Engineer: How does a nanobody grip a patch of greasy side chains bordered by charged ones? That is the problem on the ribonuclease P protein component of an Anaerolineae bacterium. Numbering runs sequentially along each chain, not by an antibody scheme.

Target: MRRDWRLRRRADFQRLRLNGRTVRLPTLVLSLIGNGSEQNRYGVIVSKQIGGAVVRNRVRRRLREVLRMLHPYLKTGFDMALIARVGIVERPYAELQRTVIELTRRAGLLQESML

Starting nanobody: EVQLQASGGGLVQAGGSLRLSCAASRSSLGFPVTGWYRQAPGKQRELVASILFGALTKYPDSVKGRFAISRDNAENTVYLQMNSLKPEDTAVYYCNTRKSRTTEFWGQGTQVTVSS

This is the structural model for those sequences.
């Protein structure tokens, strides 16, 4: 994932946590908020309860790759974070794609006219 | 460079079925969107089906319920199942794949002819 597409600052994550809108599925939650710019920024949150560092890094990498591939089909101007839940470990990649697509669709972020 | 091969066309009677295939010559069907289009003589090319990864599909009303797009990740191939074919479905069918709005690749067309 490109460096300029990443959420990095603690304050930005805190703004999402406090003021963001959420969309929830059993294994994955999407939080989003308008950011006043032309560029989406993405974060992935994986708690220690999900597993050890190797497991968490794998979950982050897989979810970032799905977001990278969807980026051209998402509306711009949002900060967003995917929040992984315990049931996401060991899910096939196709299920991760389907889940992120459904979350972004429910959130109104997916530009379906571009399909 | 990505090379796409559309196949499976032919002559079929009205009410019949055909299954079109679109295979990449490289492992490039990792692109998120793959679609089928058709063009009849004297008409503009039109979308027939699209699929985002292996999940979200889109169809125009003219084929909804009769056509189904699917993706086989293991074979790097996208299919179009066409049922209840009508003479109006006669066209050259093309597949494409898109990485982004500005990055897309087209296959050669395959002729589908539906006789009454």
């Amino acid at each position: 994932m490109r460096r300029d597409w990443r959420l990095r600052r603690r304050a930005d994550f805190q703004r999402l946590r406090l003021n963001g809108r959420t969309v929830r599925l059993p294994t994955l939650v999407l939080s989003l908020i308008g950011n006043g710019s032309e560029q989406n920024r993405y974060g992935v949150i994986v708690s220690k309860q999900i597993g050890g560092a190797v497991v968490r890094n794998r979950v982050r990498r897989r979810l970032r790759e799905v977001l990278r591939m969807l980026h051209p089909y998402l509306k711009t101007g949002f900060d967003m974070a995917l929040i992984a839940r315990v049931g996401i470990v060991e899910r096939p990649y196709a299920e991760l794609q389907r889940t992120v697509i459904e979350l972004t669709r429910r959130a109104g972020l997916l530009q379906e006219s571009m399909l | 460079e990505v090379q796409l091969q559309a196949s499976g066309g032919g002559l079929v009677q009205a009410g019949g079925s055909l299954r079109l295939s679109c295979a990449a010559s490289r492992s490039s069907l990792g692109f998120p969107v793959t679609g089928w289009y058709r063009q009849a003589p004297g008409k503009q090319r039109e979308l027939v089906a699209s699929i985002l990864f292996g999940a979200l599909t889109k169809y125009p009303d003219s084929v909804k319920g009769r056509f189904a797009i699917s993706r086989d990740n293991a074979e790097n191939t996208v299919y179009l199942q066409m049922n209840s074919l009508k003479p109006e479905d006669t066209a050259v069918y093309y597949c494409n794949t898109r990485k982004s709005r500005t990055t897309e690749f087209w296959g050669q067309g395959t002729q589908v002819t539906v006789s009454s």

Analyst: The binder's CDR2 lies against target L70, I101 and their neighbours, CDR1 meets M69 and Y73, and CDR3 reaches P72, Y73 and M114. Every structure and change in binding here is a prediction, not a measurement.

Engineer: What does F53→L do in CDR2?

Analyst: The variant is predicted to bind more tightly and becomes the running best. Leucine meets the same target residues as phenylalanine: M69, L70, Q97 and I101. The smaller, more flexible side chain may simply fit better between these helices.

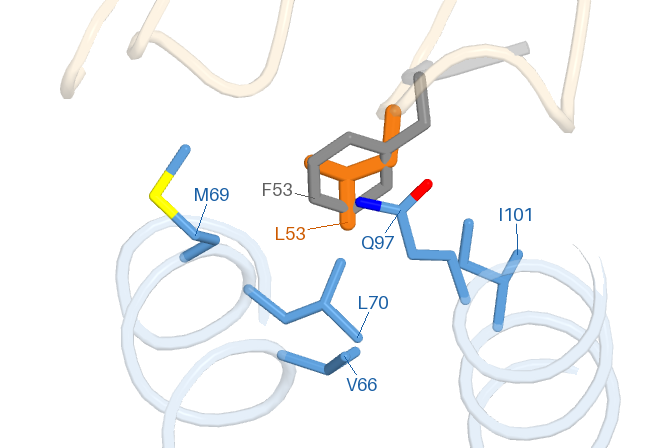
Binder F53→L among target V66, M69, L70, Q97 and I101, with the old side chain gray, the new one orange and target residues blue. Throughout, dashed lines are the polar contacts of just the one model drawn; the text follows the consensus of the predictions, so the two can differ.

Engineer: And F31→Y/L52→V, in CDR1 and CDR2?

Analyst: That pair is predicted to bind much more weakly and is dropped. F31 only grazes target M69, whereas L52 nestles against L70, I101, L110 and L115. The variant has no reliable placement. Shortening L52 could leave a cavity, but this trial cannot separate the substitutions.

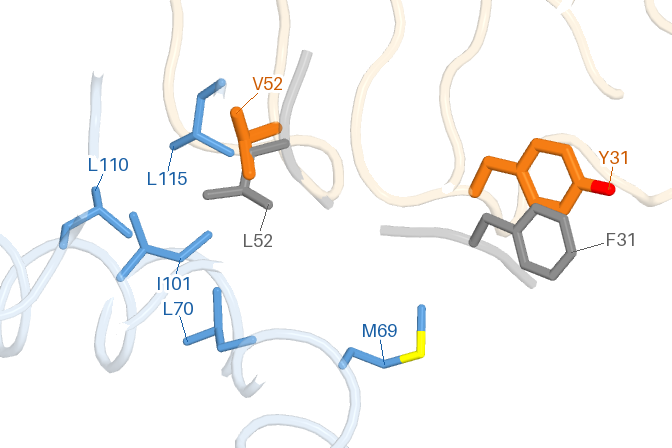
Binder F31→Y/L52→V with target M69, L70, I101, L110 and L115.

Engineer: What about K58→H/S100→W, in CDR2 and CDR3?

Analyst: It is predicted to bind more weakly, so neither stays. K58's faint contact with target E112, S113 and L115 disappears, while tryptophan, for all its bulk, rests only on P72, as serine does. Either substitution could be responsible.

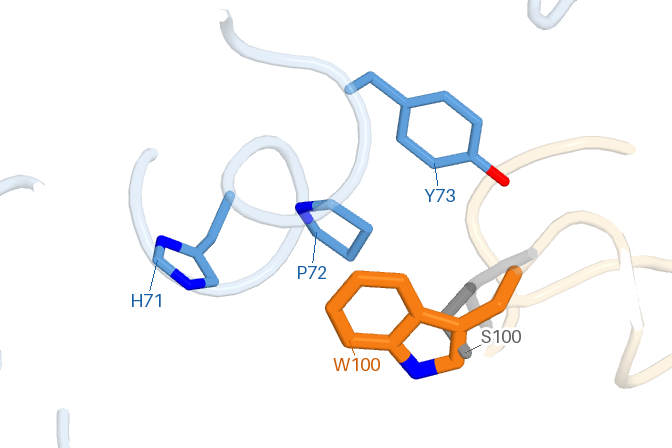
Binder S100→W beside target H71, P72 and Y73.

Engineer: How does A55→G/K99→V fare in those same loops?

Analyst: This variant is predicted to bind far more weakly and is set aside. Beforehand, A55 leans on target R98 and K99 brushes P72 and Y73; afterwards, the binder's position is uncertain. Glycine removes a methyl group and loosens the backbone, while valine removes a charge, and either might matter.

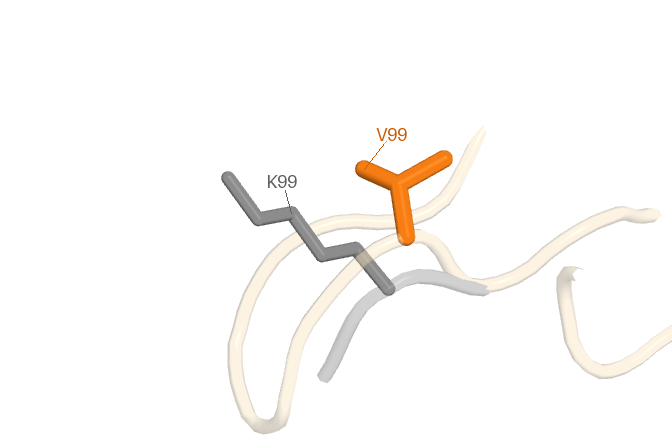
Binder K99→V, with the variant laid onto the earlier design's pose.

Engineer: And G30→A in CDR1?

Analyst: It is predicted to bind about as tightly, so glycine stays. Both residues merely skim target M69, and the added methyl group apparently finds little to bury itself against.

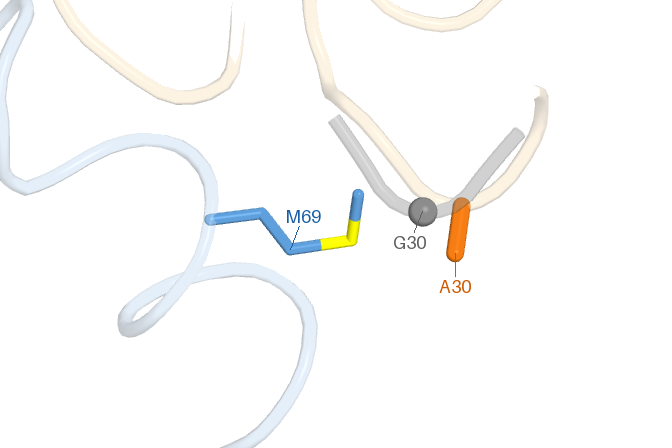
Binder G30→A near target M69.

Engineer: What comes of F31→L/L56→F, in CDR1 and CDR2?

Analyst: The design is predicted to bind more weakly, and the running best stands. Position 31 still grazes target M69. Position 56 keeps target L115 but trades I101 for R105. Leaving a hydrophobic partner for a charged one may be costly, though the effect of F31→L is not separated out.

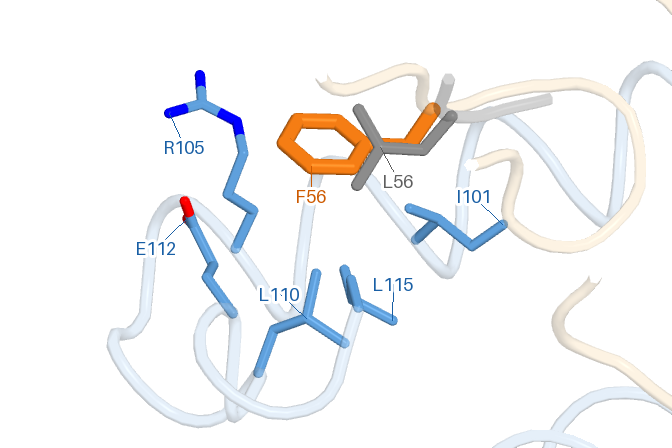
Binder L56→F with target I101, R105, L110, E112 and L115.

Engineer: What about R101→P in CDR3?

Analyst: With proline, the nanobody is predicted to bind more tightly, and the substitution is kept. Arginine rests on target M114 alone; proline also meets P72 and Y73, and binder S100 gains a backbone hydrogen bond to Y73. Proline's ring plausibly supplies a compact nonpolar surface while holding the loop in a useful shape.

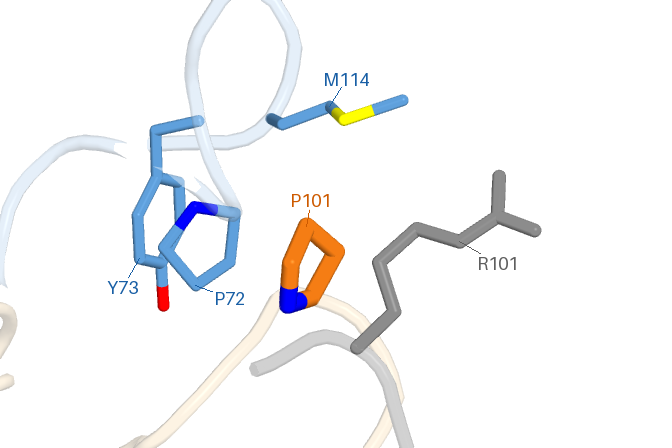
Binder R101→P with target P72, Y73 and M114.

Engineer: And A55→V/K58→N, both in CDR2?

Analyst: This pair is predicted to bind more tightly, and both carry forward. Valine keeps alanine's contact with target R98 and adds I101. N58 retains only a light touch on target L115, which binder L56 no longer lies against. Extra nonpolar coverage of the helix is a reasonable explanation, but the credit belongs to the pair.

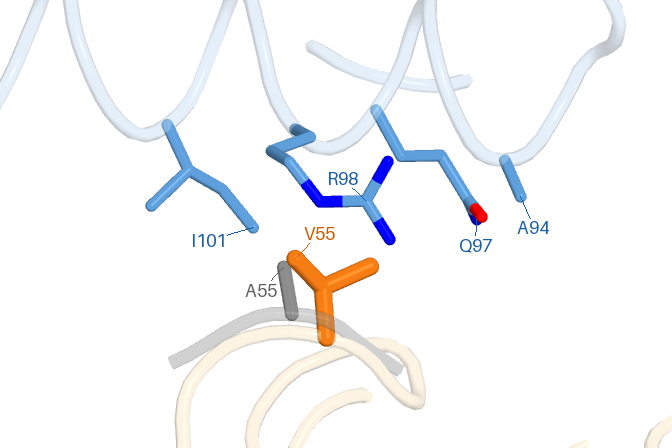
Binder A55→V with target A94, Q97, R98 and I101.

Engineer: What happens with S28→I/N58→K, in CDR1 and CDR2?

Analyst: Predicted binding is essentially unchanged, so neither is adopted. Position 28 has no lasting target contact either way. Lysine hydrogen-bonds to the backbone of target E112 and lies against L115, but binder R98 and S100 lose their backbone hydrogen bonds to target Y73. The gains and losses may cancel.

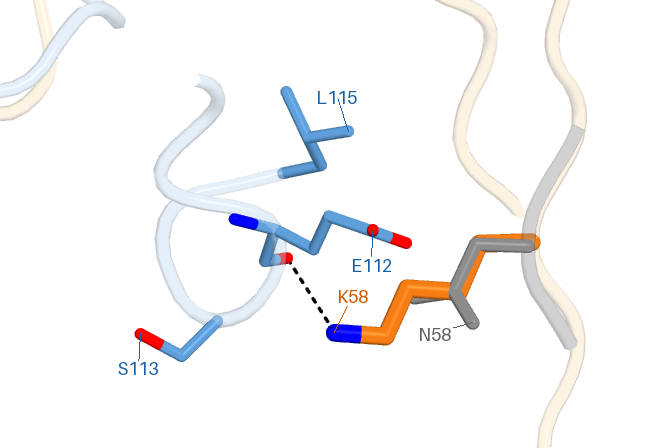
Binder N58→K with target E112, S113 and L115.

Engineer: And G30→N/T57→P, again in CDR1 and CDR2?

Analyst: The result is predicted to bind more tightly and becomes the running best. Direct contacts do not explain it: position 30 still skims target M69, and position 57 has no consistent partner before or after. However, binder V55 gains target A94 and Q97. Proline might stiffen CDR2 favourably, though neither substitution is tested alone.

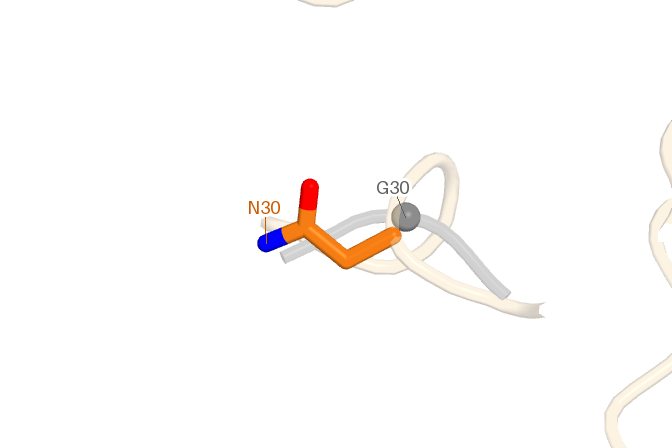
Binder G30→N, with no target residue close enough to draw.

Engineer: What does R98→Q do in the binder's CDR3?

Analyst: The variant is predicted to bind far more weakly, so arginine stays. Arginine makes a backbone hydrogen bond to target Y73 and also bonds to the backbone of M114. Glutamine bonds to Y73 but not M114, perhaps because it is shorter. CDR2 shifts too: L52 swaps target L110 and L115 for Y73 and M114, V55 loses A94, and N58 bonds to the backbone of S113. Arginine seems to help position the whole interface.

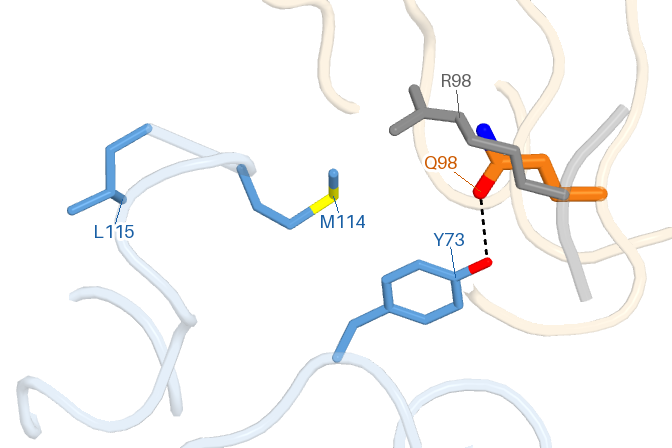
Binder R98→Q with target Y73, M114 and L115.

Engineer: How about L52→R in CDR2?

Analyst: It is predicted to bind much more weakly and is discarded. Leucine sits among target L70, I101, L110 and L115, while the arginine variant has no dependable docking position. Burying a long, charged side chain in that hydrophobic cluster probably costs too much lost hydration.

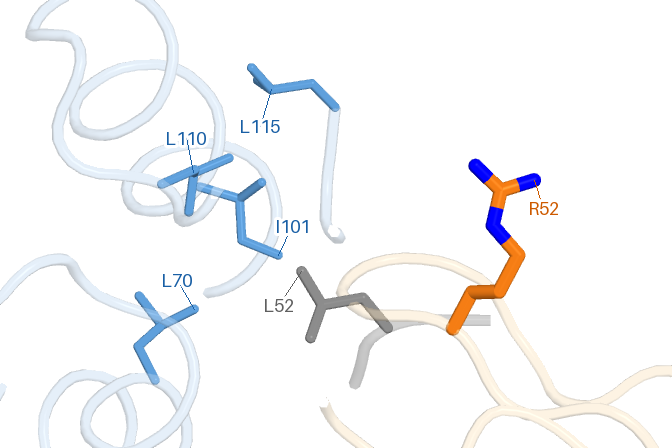
Binder L52→R among target L70, I101, L110 and L115.

Engineer: And F31→Y/R98→Q together, in CDR1 and CDR3?

Analyst: That combination is predicted to bind far more weakly and is not kept. Tyrosine grazes target M69 as phenylalanine does. The lost bond to target M114 and the CDR2 rearrangement repeat those of R98→Q alone, making glutamine the likely cause.

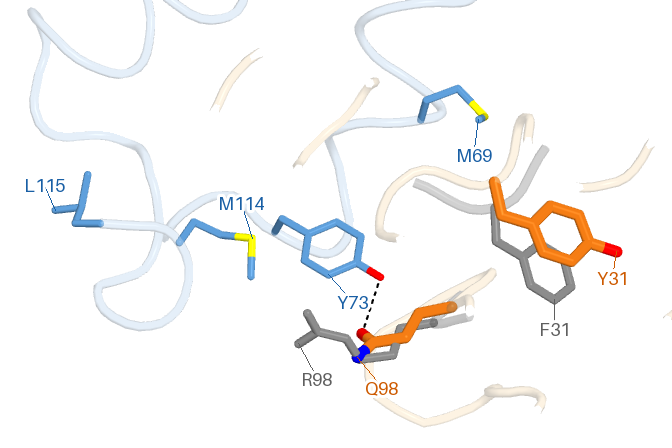
Binder F31→Y/R98→Q with target M69, Y73, M114 and L115.

Engineer: What about V55→D in CDR2?

Analyst: With aspartate, the design is predicted to bind far more weakly, so valine remains. Valine covers target A94, Q97 and R98; the variant cannot be placed with confidence. Although target R98 might suggest a salt bridge, this spot appears to favour nonpolar contact, and a carboxylate is expensive to pull out of water.

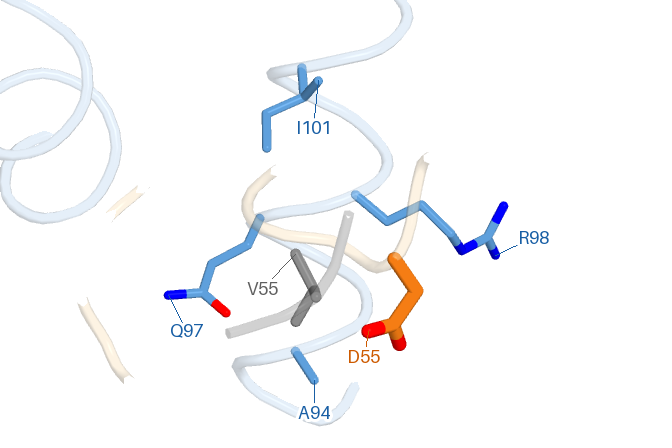
Binder V55→D with target A94, Q97, R98 and I101.

Engineer: And P101→R, restoring the original CDR3 residue?

Analyst: The reversal is predicted to bind more weakly, and proline stays. Arginine keeps target M114 but gives up P72 and Y73, and binder S100 loses its backbone hydrogen bond to Y73. This mirrors the earlier trial, supporting proline's contribution in a changed background.

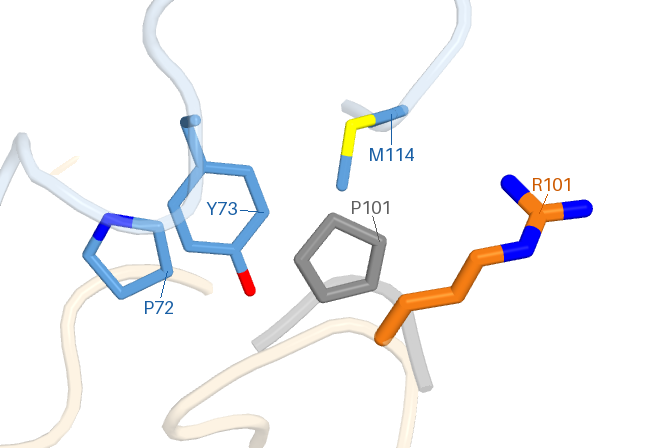
Binder P101→R with target P72, Y73 and M114.

Engineer: What does F31→Y do by itself?

Analyst: It is predicted to bind about as tightly as the running best, which keeps phenylalanine. Either ring only brushes target M69. That points to L52→V as the cause of the loss with F31→Y/L52→V, although that trial starts from an earlier design.

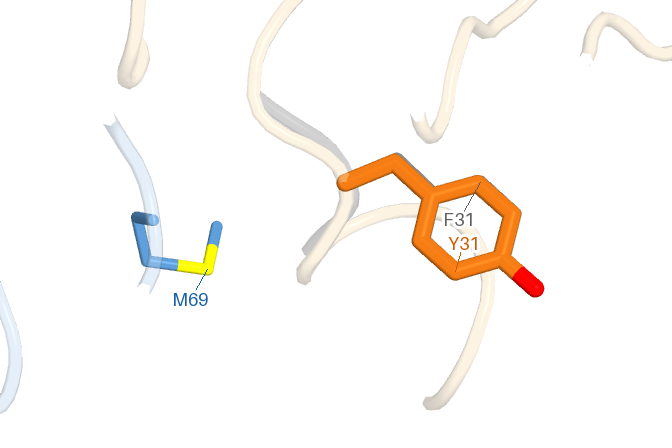
Binder F31→Y near target M69.

Engineer: And N58→D in CDR2?

Analyst: This substitution is predicted to make the nanobody bind much more weakly, and it is rejected. Asparagine only skims target L115, yet aspartate leaves no trustworthy bound arrangement. So light a contact does not explain the loss; repulsion from nearby target E112 is one possibility.

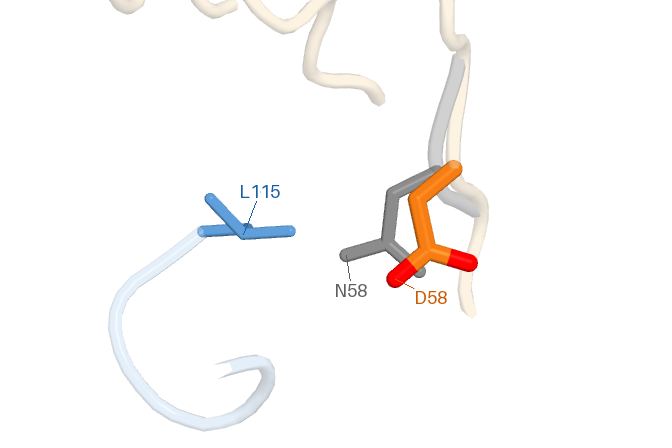
Binder N58→D near target L115, with the variant laid onto the earlier design's pose.

Engineer: Which design is best overall?

Analyst: The one carrying G30→N/F53→L/A55→V/T57→P/K58→N/R101→P. It is predicted to bind far more tightly than the start, with a confidently modelled interface.

Its sequence: EVQLQASGGGLVQAGGSLRLSCAASRSSLNFPVTGWYRQAPGKQRELVASILLGVLPNYPDSVKGRFAISRDNAENTVYLQMNSLKPEDTAVYYCNTRKSPTTEFWGQGTQVTVSS

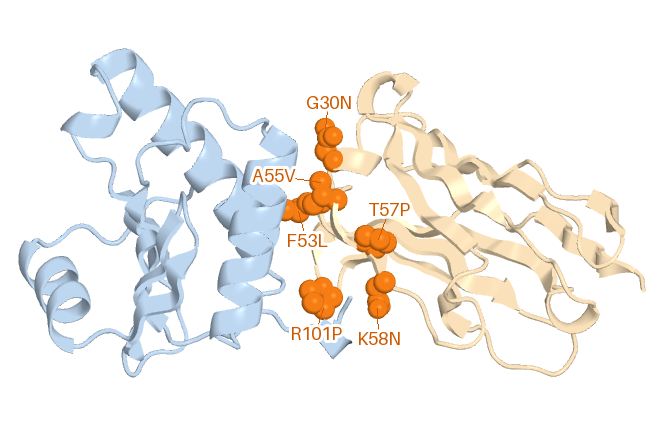
The whole final complex, with the target pale blue, the binder pale orange and side chains that differ from the start as orange spheres.

Engineer: So what does this target want from a binder?

Analyst: The predictions favour an aliphatic CDR2: L52 in the cluster of target L70, I101, L110 and L115, leucine over phenylalanine at 53, V55 along target A94, Q97 and R98, and L56 on I101. In CDR3 they favour R98, hydrogen-bonded to target Y73 and M114, and P101, with S100's backbone also bonding to Y73. Binder P32 and V33 cover target Y73 as well, but are never varied.

N30, P57 and N58 arrive only in paired substitutions, so their individual value is uncertain, while position 31 accepts phenylalanine or tyrosine. The predictions argue against arginine, and probably valine, at binder position 52, aspartate at 55 or 58, and glutamine at 98.